# Shaping a nanobody against a RelE/StbE family toxin

The target was an mRNA interferase toxin of the RelE/StbE family, part of a type II toxin-antitoxin system from Verrucomicrobiota. The binding site was a mostly helical surface, bordered by strand and loop residues, where charged side chains surrounded a hydrophobic patch.

Target sequence: MKTPRYDVEIGSNAQKQTDSLDAVIGASIERKILWLSENASSLIHRRLVGMPRNLEGLCKVRLGDYRILYWIYPEKKLIRIYRVQHRSEVYRDF

Starting nanobody (VHH, 118 residues): EVQLVESGGGLVQPGGSLTLSCAASGFTVSSYTMAWYRQAPGKKRELVAGIYTDGSTYYMDSVKGRFTISRDNAKNSVYLQMNSLRAEDTAVYYCAATKSLLQPVKYWGQGTLVTVSS

All structures here were predicted, and every binding outcome was computed from them rather than measured. Residues are numbered sequentially along each chain, not by an antibody scheme.

In the starting model, the nanobody's CDR3 set Leu102 against target Ile10, Glu30, Ile33 and Leu34. From CDR2, Tyr52 lay across target Ala27, Glu30 and Arg31, while Tyr58 met target Leu34 and Glu38. Framework residues Lys44, Leu47 and Asp61 also touched the toxin. All mutations below were in the nanobody.

## 1. Lys106 to Asp

Changing Lys106 to Asp left the modelled interaction about the same. Neither side chain at this CDR3 position made a lasting contact with the target, which probably explains why reversing the charge mattered so little. The starting design was retained.

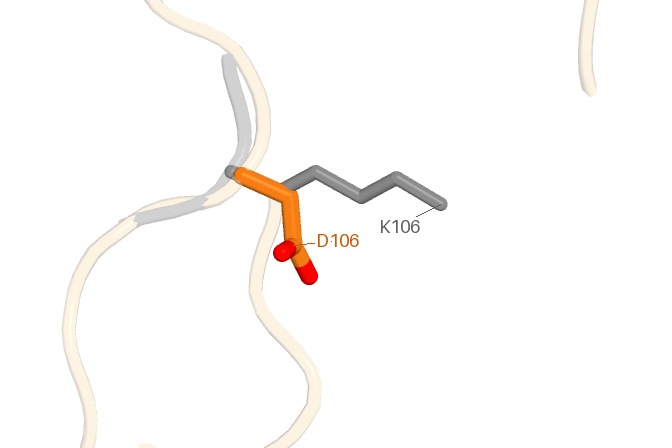
Lys106 to Asp, with the old side chain in gray and the new one in orange; target residues, blue in close-ups, are too distant to appear here. These views use one predicted model apiece and draw its polar contacts as dashes; some don't hold up in repeat predictions, and the text doesn't count them.

## 2. Ser100 to Gly

With Ser100 changed to Gly, the design scored far above the start. Serine had hydrogen-bonded to target Glu30. Glycine only grazed that residue, but binder Gln103 gained a hydrogen bond to it. Removing the side chain may have given CDR3 the room or backbone freedom to settle more favorably. Gly100 was carried forward.

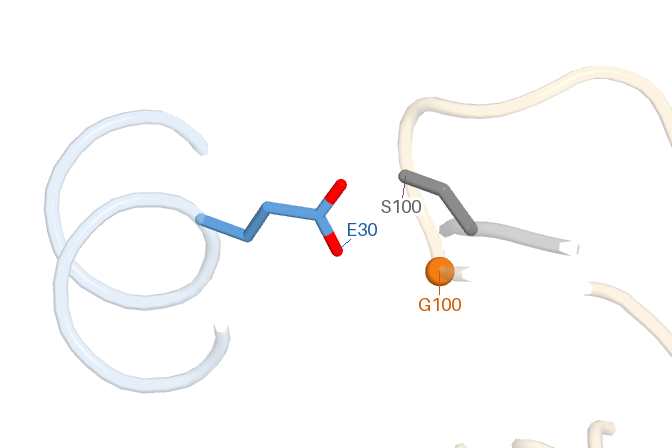
Ser100 to Gly, beside target Glu30.

## 3. Tyr58 to Asp and Leu102 to Phe

Combining Tyr58 to Asp with Leu102 to Phe made the modelled interaction much weaker than in the best design so far. Tyr58 had touched target Leu34 and hydrogen-bonded to Arg5 and Glu38, while Leu102 had nestled among target Val8, Ile10, Glu30, Ile33 and Leu34. The mutant could not be placed reliably on the toxin. Repulsion from Glu38 and crowding of the patch were both plausible causes, but their effects could not be separated. Neither mutation was kept.

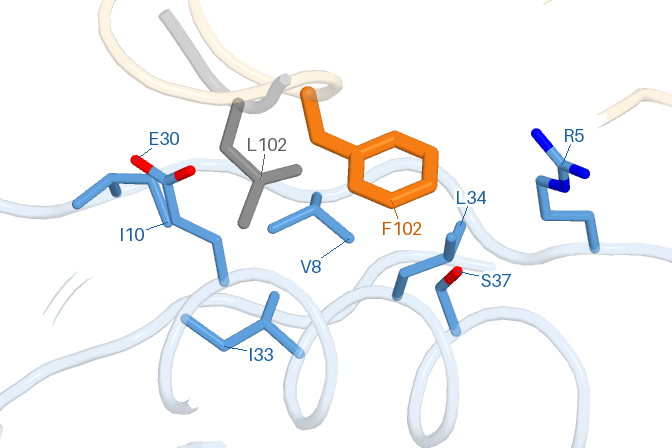
Leu102 to Phe, with target residues including Val8, Ile10, Glu30, Ile33 and Leu34.

## 4. Leu102 to Phe and Gln103 to Ser

Leu102 to Phe, now paired with Gln103 to Ser, scored far below the best design so far. Phenylalanine reached the same target residues as leucine. At position 103, hydrogen bonds to target Gln15 and Glu30 became bonds to Gln15 and Asp19. Elsewhere, binder Leu47 and Leu101 lost their packing against target Leu34, as did binder Asp61 against target Glu38. The larger ring may have shifted the nanobody, though the serine could also have contributed. Both were dropped.

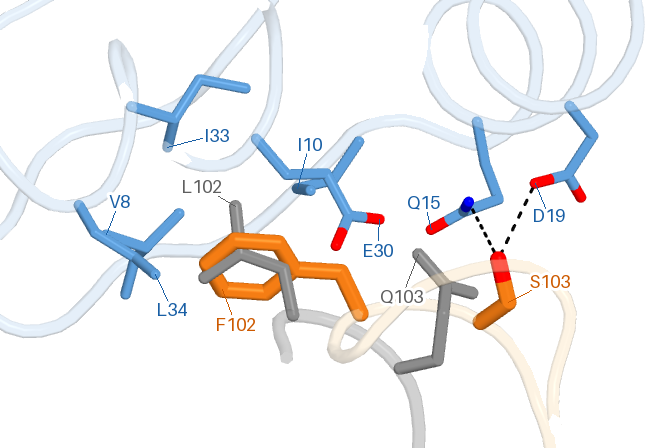
Leu102 to Phe and Gln103 to Ser, with target Val8, Ile10, Gln15, Asp19, Glu30, Ile33 and Leu34.

## 5. Tyr58 to Trp

The modelled interaction got stronger when Tyr58 was changed to Trp. This CDR2 position gave up its hydrogen bonds to target Arg5 and Glu38, and the indole instead rested against Arg31, Leu34 and Glu38. Binder Leu47 also gained a backbone hydrogen bond to target Arg5. Long charged side chains have nonpolar stems, and covering these with a broader ring probably outweighed the lost polar contacts. Trp58 was kept.

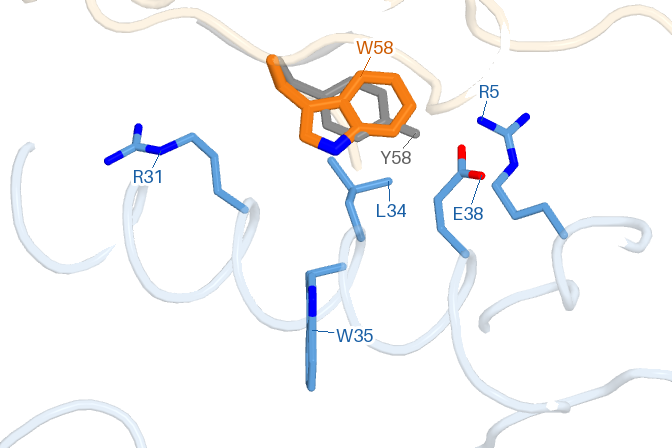
Tyr58 to Trp, among target Arg5, Arg31, Leu34, Trp35 and Glu38.

## 6. Trp58 to Asn and Gly100 to Thr

A design carrying Trp58 to Asn and Gly100 to Thr scored far below the best design so far. No dependable binding arrangement emerged. Asparagine was probably too small to replace the indole over target Arg31, Leu34 and Glu38, and threonine added a branched side chain near target Glu30. Either could have been responsible, and both were discarded.

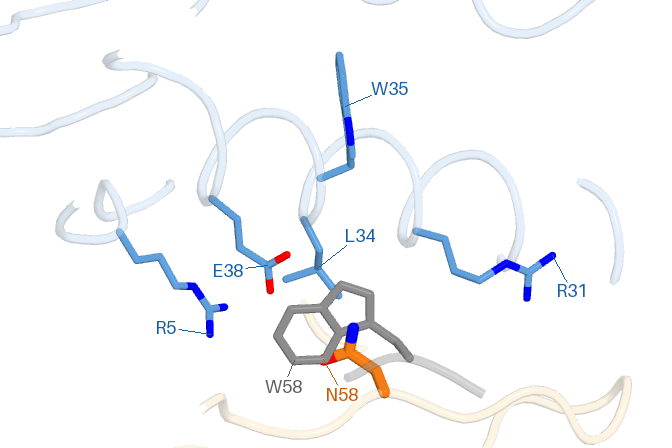
Trp58 to Asn, with target Arg5, Arg31, Leu34, Trp35 and Glu38.

## 7. Trp58 to Tyr and Gln103 to Ser

Returning Trp58 to Tyr while changing Gln103 to Ser weakened the modelled interaction. Tyrosine recovered its hydrogen bonds to target Arg5 and Glu38 but lacked the indole's wider packing. Serine bonded to target Gln15 without also reaching Glu30, as glutamine had. The result agreed with the preference for tryptophan in trial 5, leaving serine's share uncertain. Trp58 and Gln103 stayed.

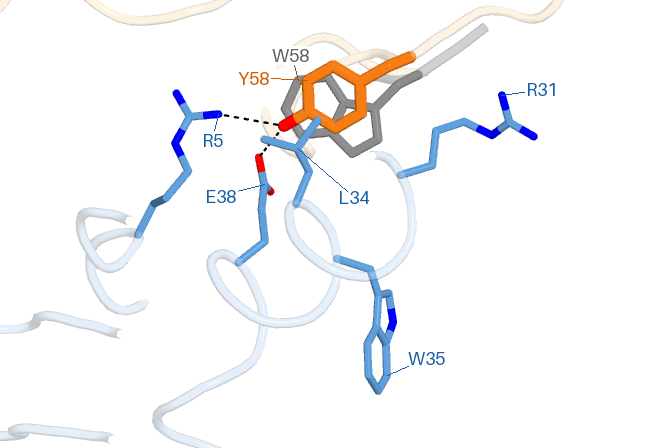
Trp58 to Tyr, near target Arg5, Arg31, Leu34, Trp35 and Glu38.

## 8. Tyr52 to Phe

The mutation of Tyr52 to Phe scored far below the best design so far. The ring still covered target Ala27, Glu30 and Arg31, but without a hydroxyl it could not hydrogen-bond to Glu30. Binder Gln103 also lost its bonds to target Gln15 and Glu30, and binder Leu47 came away from target Leu34. The hydroxyl therefore seemed to help align the wider interface. Tyrosine was retained.

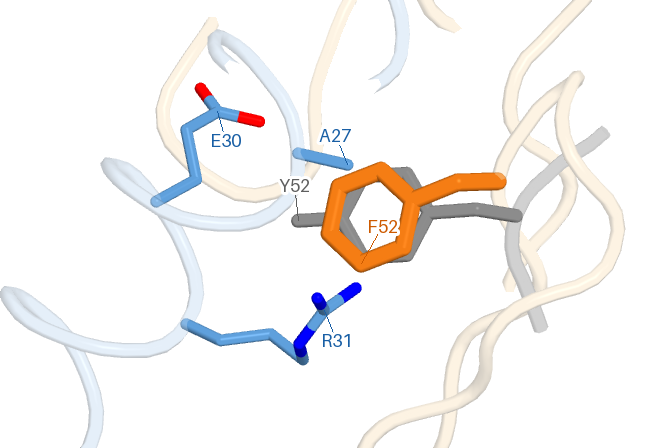
Tyr52 to Phe, with target Ala27, Glu30 and Arg31.

## 9. Tyr52 to Val

Changing Tyr52 to Val greatly weakened the modelled interaction, and the nanobody's placement became uncertain. Valine offered neither a broad ring to span target Ala27, Glu30 and Arg31 nor a donor for Glu30, which likely accounted for the loss. It was not kept.

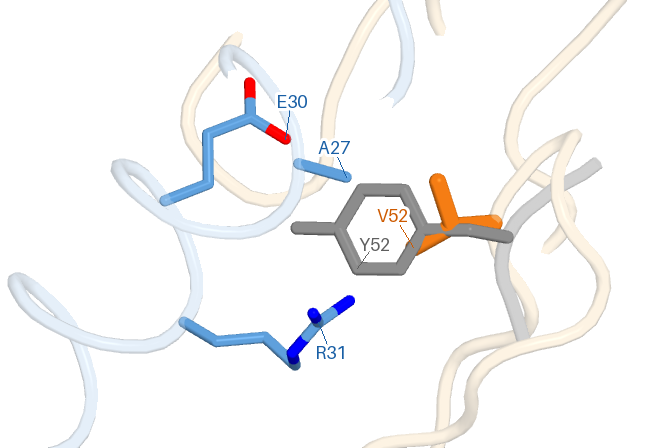
Tyr52 to Val, beside target Ala27, Glu30 and Arg31.

## 10. Leu102 to Tyr

With Leu102 changed to Tyr, the design scored far below the best design so far. Leucine had fitted against target Ile10, Glu30, Ile33 and Leu34, with a backbone hydrogen bond to Glu30. The mutant gave no trustworthy complex to inspect, but a long ring with a polar tip may have been hard to accommodate on this largely hydrophobic patch. Leucine stayed.

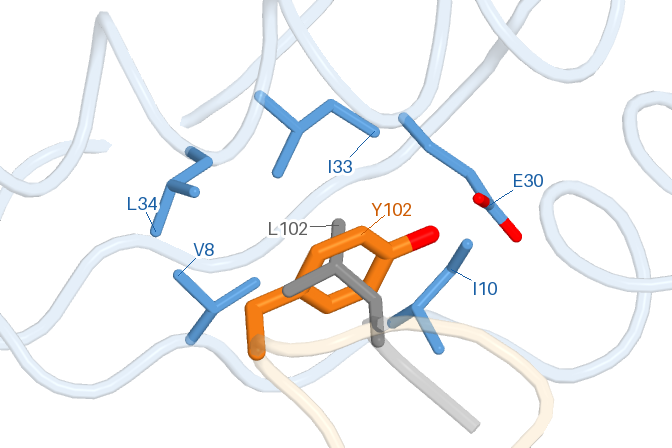
Leu102 to Tyr, with target Val8, Ile10, Glu30, Ile33 and Leu34.

## 11. Tyr52 to Phe and Gly100 to Leu

Together, Tyr52 to Phe and Gly100 to Leu made the modelled interaction much weaker. They removed a hydrogen bond donor and added bulk beside target Glu30, and the prediction settled on no clear binding mode. Because Phe52 alone had already caused a large drop, the trial revealed little about Leu100. Neither was adopted.

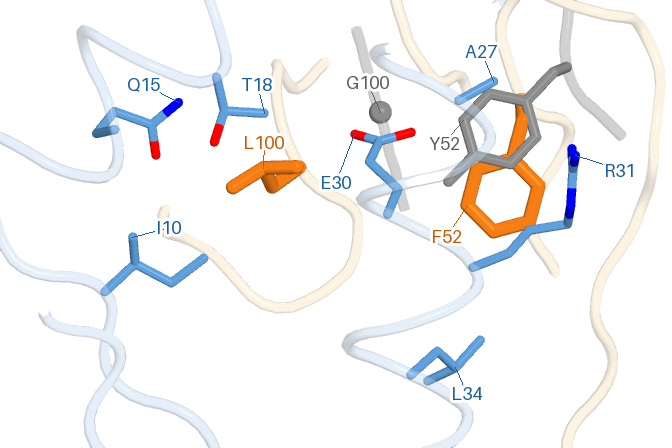
Tyr52 to Phe and Gly100 to Leu, with target residues including Gln15, Ala27, Glu30 and Arg31.

## 12. Asp54 to Gln and Gln103 to Arg

The pairing of Asp54 to Gln and Gln103 to Arg scored above the best design so far. In CDR2, Gln54 leaned against target Val24, which aspartate had only brushed. In CDR3, Arg103 replaced hydrogen bonds to target Gln15 and Glu30 with packing along Gln15 and a salt bridge to Asp19. Binder Leu102 lost its backbone bond to target Glu30. The added packing and the charge pairing could each have helped, and neither mutation was tested alone. Both were carried forward.

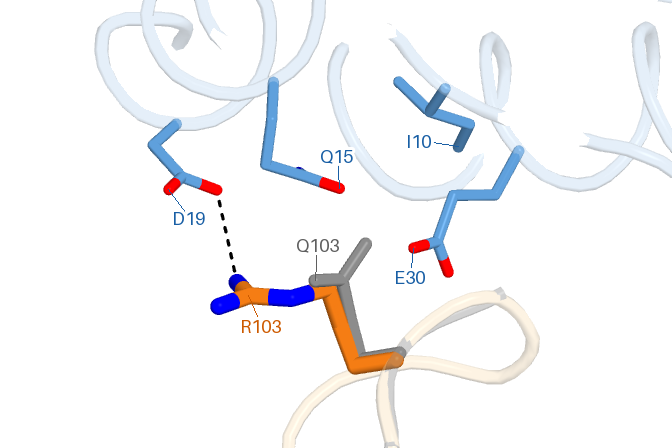
Gln103 to Arg, with target Ile10, Gln15, Asp19 and Glu30.

## 13. Gly100 to Asp

The modelled interaction got weaker on changing Gly100 to Asp. Where glycine had scarcely met target Glu30, aspartate pressed against it, bringing negative charge near both Glu30 and Asp19. Binder Leu102 regained its backbone bond to Glu30, but binder Tyr52 lost its packing against target Arg31. Repulsion probably added to the cost of placing a side chain here, and glycine was retained.

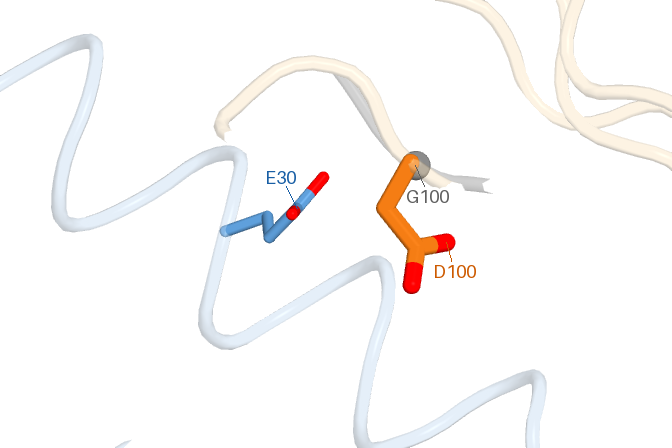
Gly100 to Asp, next to target Glu30.

## 14. Gln54 to Tyr and Trp58 to Gln

Gln54 to Tyr combined with Trp58 to Gln scored far below the best design so far. Tyr54 kept the contact with target Val24, extended it to Ala23 and hydrogen-bonded to the Ala23 backbone. Gln58 touched and hydrogen-bonded to target Arg31 but no longer covered Leu34 or Glu38. Binder Met60 gained contact with Glu38, while binder Tyr52 lost its packing against target Glu30 and Arg31. New peripheral contacts apparently could not offset losses nearer the center, although neither mutation could be singled out. Both were dropped.

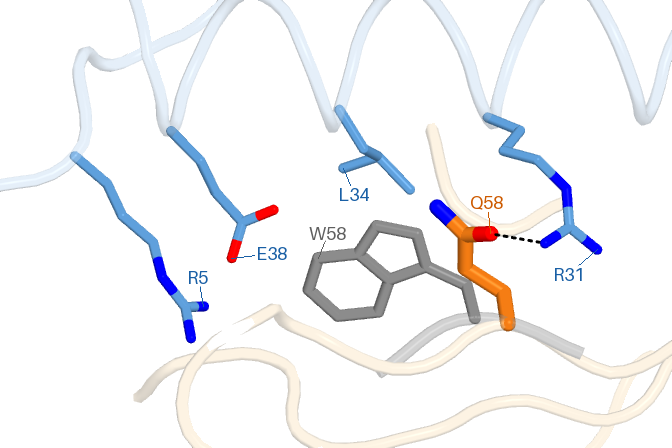
Trp58 to Gln, with target Arg5, Arg31, Leu34 and Glu38.

## 15. Leu102 to Val

After Leu102 was changed to Val, the design scored about level with the best design so far. The shorter side chain still met target Glu30, Ile33 and Leu34 but no longer reached Ile10, and binder Tyr52 lost its packing against target Arg31. New salt bridges, from binder Glu46 to target Arg5 and from binder Lys99 to target Asp19, may have compensated. With no clear gain, leucine remained.

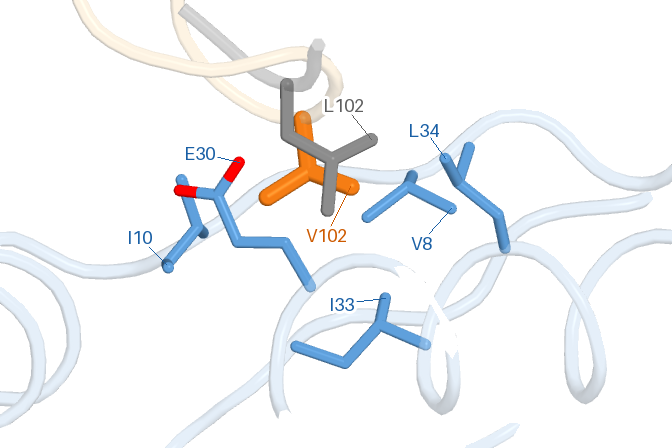
Leu102 to Val, among target Val8, Ile10, Glu30, Ile33 and Leu34.

## 16. Tyr52 to Asn

Mutating Tyr52 to Asn left the modelled interaction far weaker, with no reliable placement on the toxin. Asparagine can donate hydrogen bonds, but it was probably too short to reproduce tyrosine's bond to target Glu30 while covering Ala27 and Arg31. The mutation was discarded.

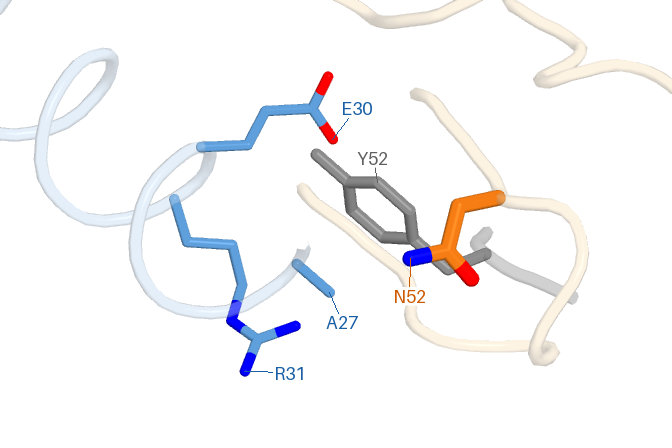
Tyr52 to Asn, near target Ala27, Glu30 and Arg31.

## 17. Trp58 to Tyr and Arg103 to Ser

The design with Trp58 to Tyr and Arg103 to Ser scored below the best design so far. Tyrosine again traded broad packing for hydrogen bonds to target Arg5 and Glu38. Serine hydrogen-bonded to target Gln15 but could not replace the salt bridge to Asp19. Trial 5 suggested that the tyrosine carried some of the cost, while the value of the salt bridge remained unresolved. Neither mutation was kept.

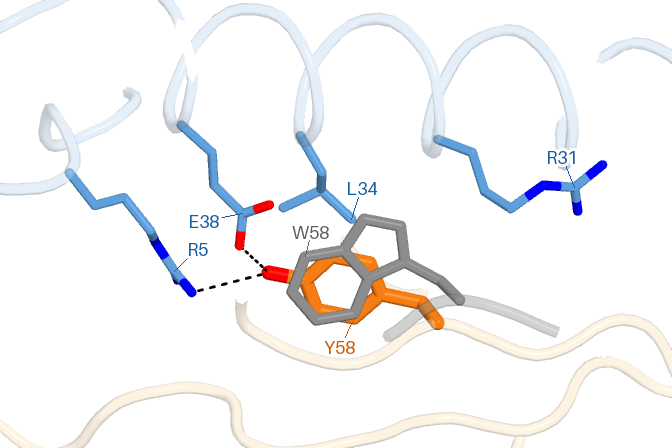
Trp58 to Tyr, beside target Arg5, Arg31, Leu34 and Glu38.

## 18. Tyr52 to Glu

Changing Tyr52 to Glu made the modelled interaction much weaker. Glutamate formed a salt bridge with target Arg31, but it also put negative charge beside Glu30, tyrosine's former hydrogen bond partner. Binder Ser56 lost its bond to target Arg31, and binder Trp58 its packing against target Glu38. Repulsion and the missing ring likely outweighed the new ion pair, and Tyr52 stayed.

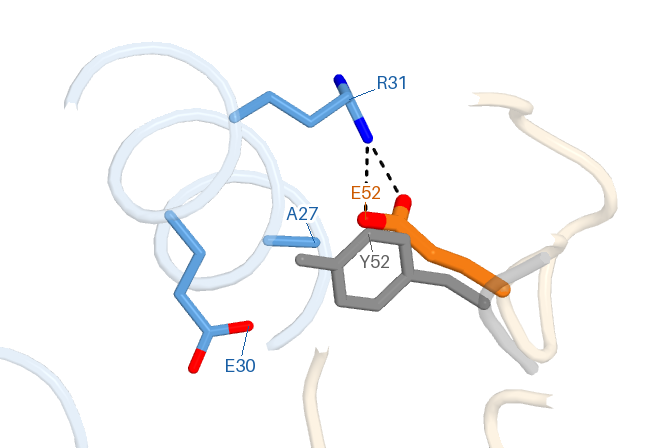
Tyr52 to Glu, with target Ala27, Glu30 and Arg31.

## What this target wants from a binder

The best design overall came from trial 12 and carried Asp54 to Gln, Tyr58 to Trp, Ser100 to Gly and Gln103 to Arg. It scored far above the start, and its interface was predicted with confidence.

Final sequence: EVQLVESGGGLVQPGGSLTLSCAASGFTVSSYTMAWYRQAPGKKRELVAGIYTQGSTWYMDSVKGRFTISRDNAKNSVYLQMNSLRAEDTAVYYCAATKGLLRPVKYWGQGTLVTVSS

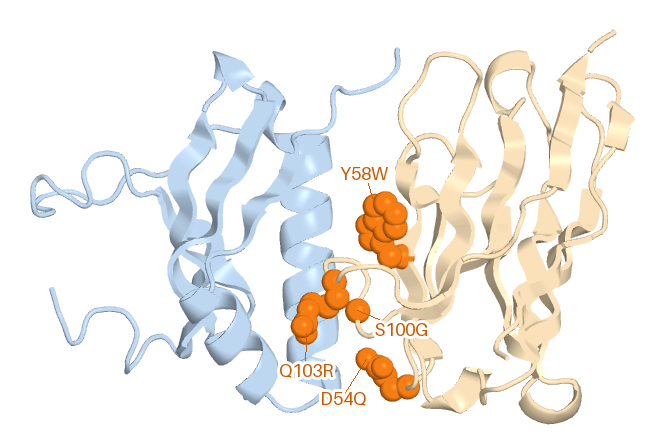
The whole final complex, with the target in pale blue, the binder in pale orange and side chains that differ from the start as orange spheres.

The predictions favored an interface built around binder positions 52, 58 and 102. Position 52 called for tyrosine, with its ring over target Ala27, Glu30 and Arg31 and its hydroxyl bonded to Glu30. Position 58 did best with tryptophan spread across target Arg31, Leu34 and Glu38. Position 102 suited an aliphatic side chain, leucine or valine, against target Ile33 and Leu34. Binder Leu47, Ser56, Asp61 and Leu101 made supporting contacts but were never varied.

Around this core, the models preferred glycine at 100 and, as a pair, glutamine at 54 beside target Val24 and arginine at 103 facing target Asp19. They argued against replacing Tyr52, even with phenylalanine, and against an aromatic ring at 102 or negative charge close to target Glu30. Smaller polar residues at 58 also fared poorly in the predictions, although these were only tried alongside other mutations.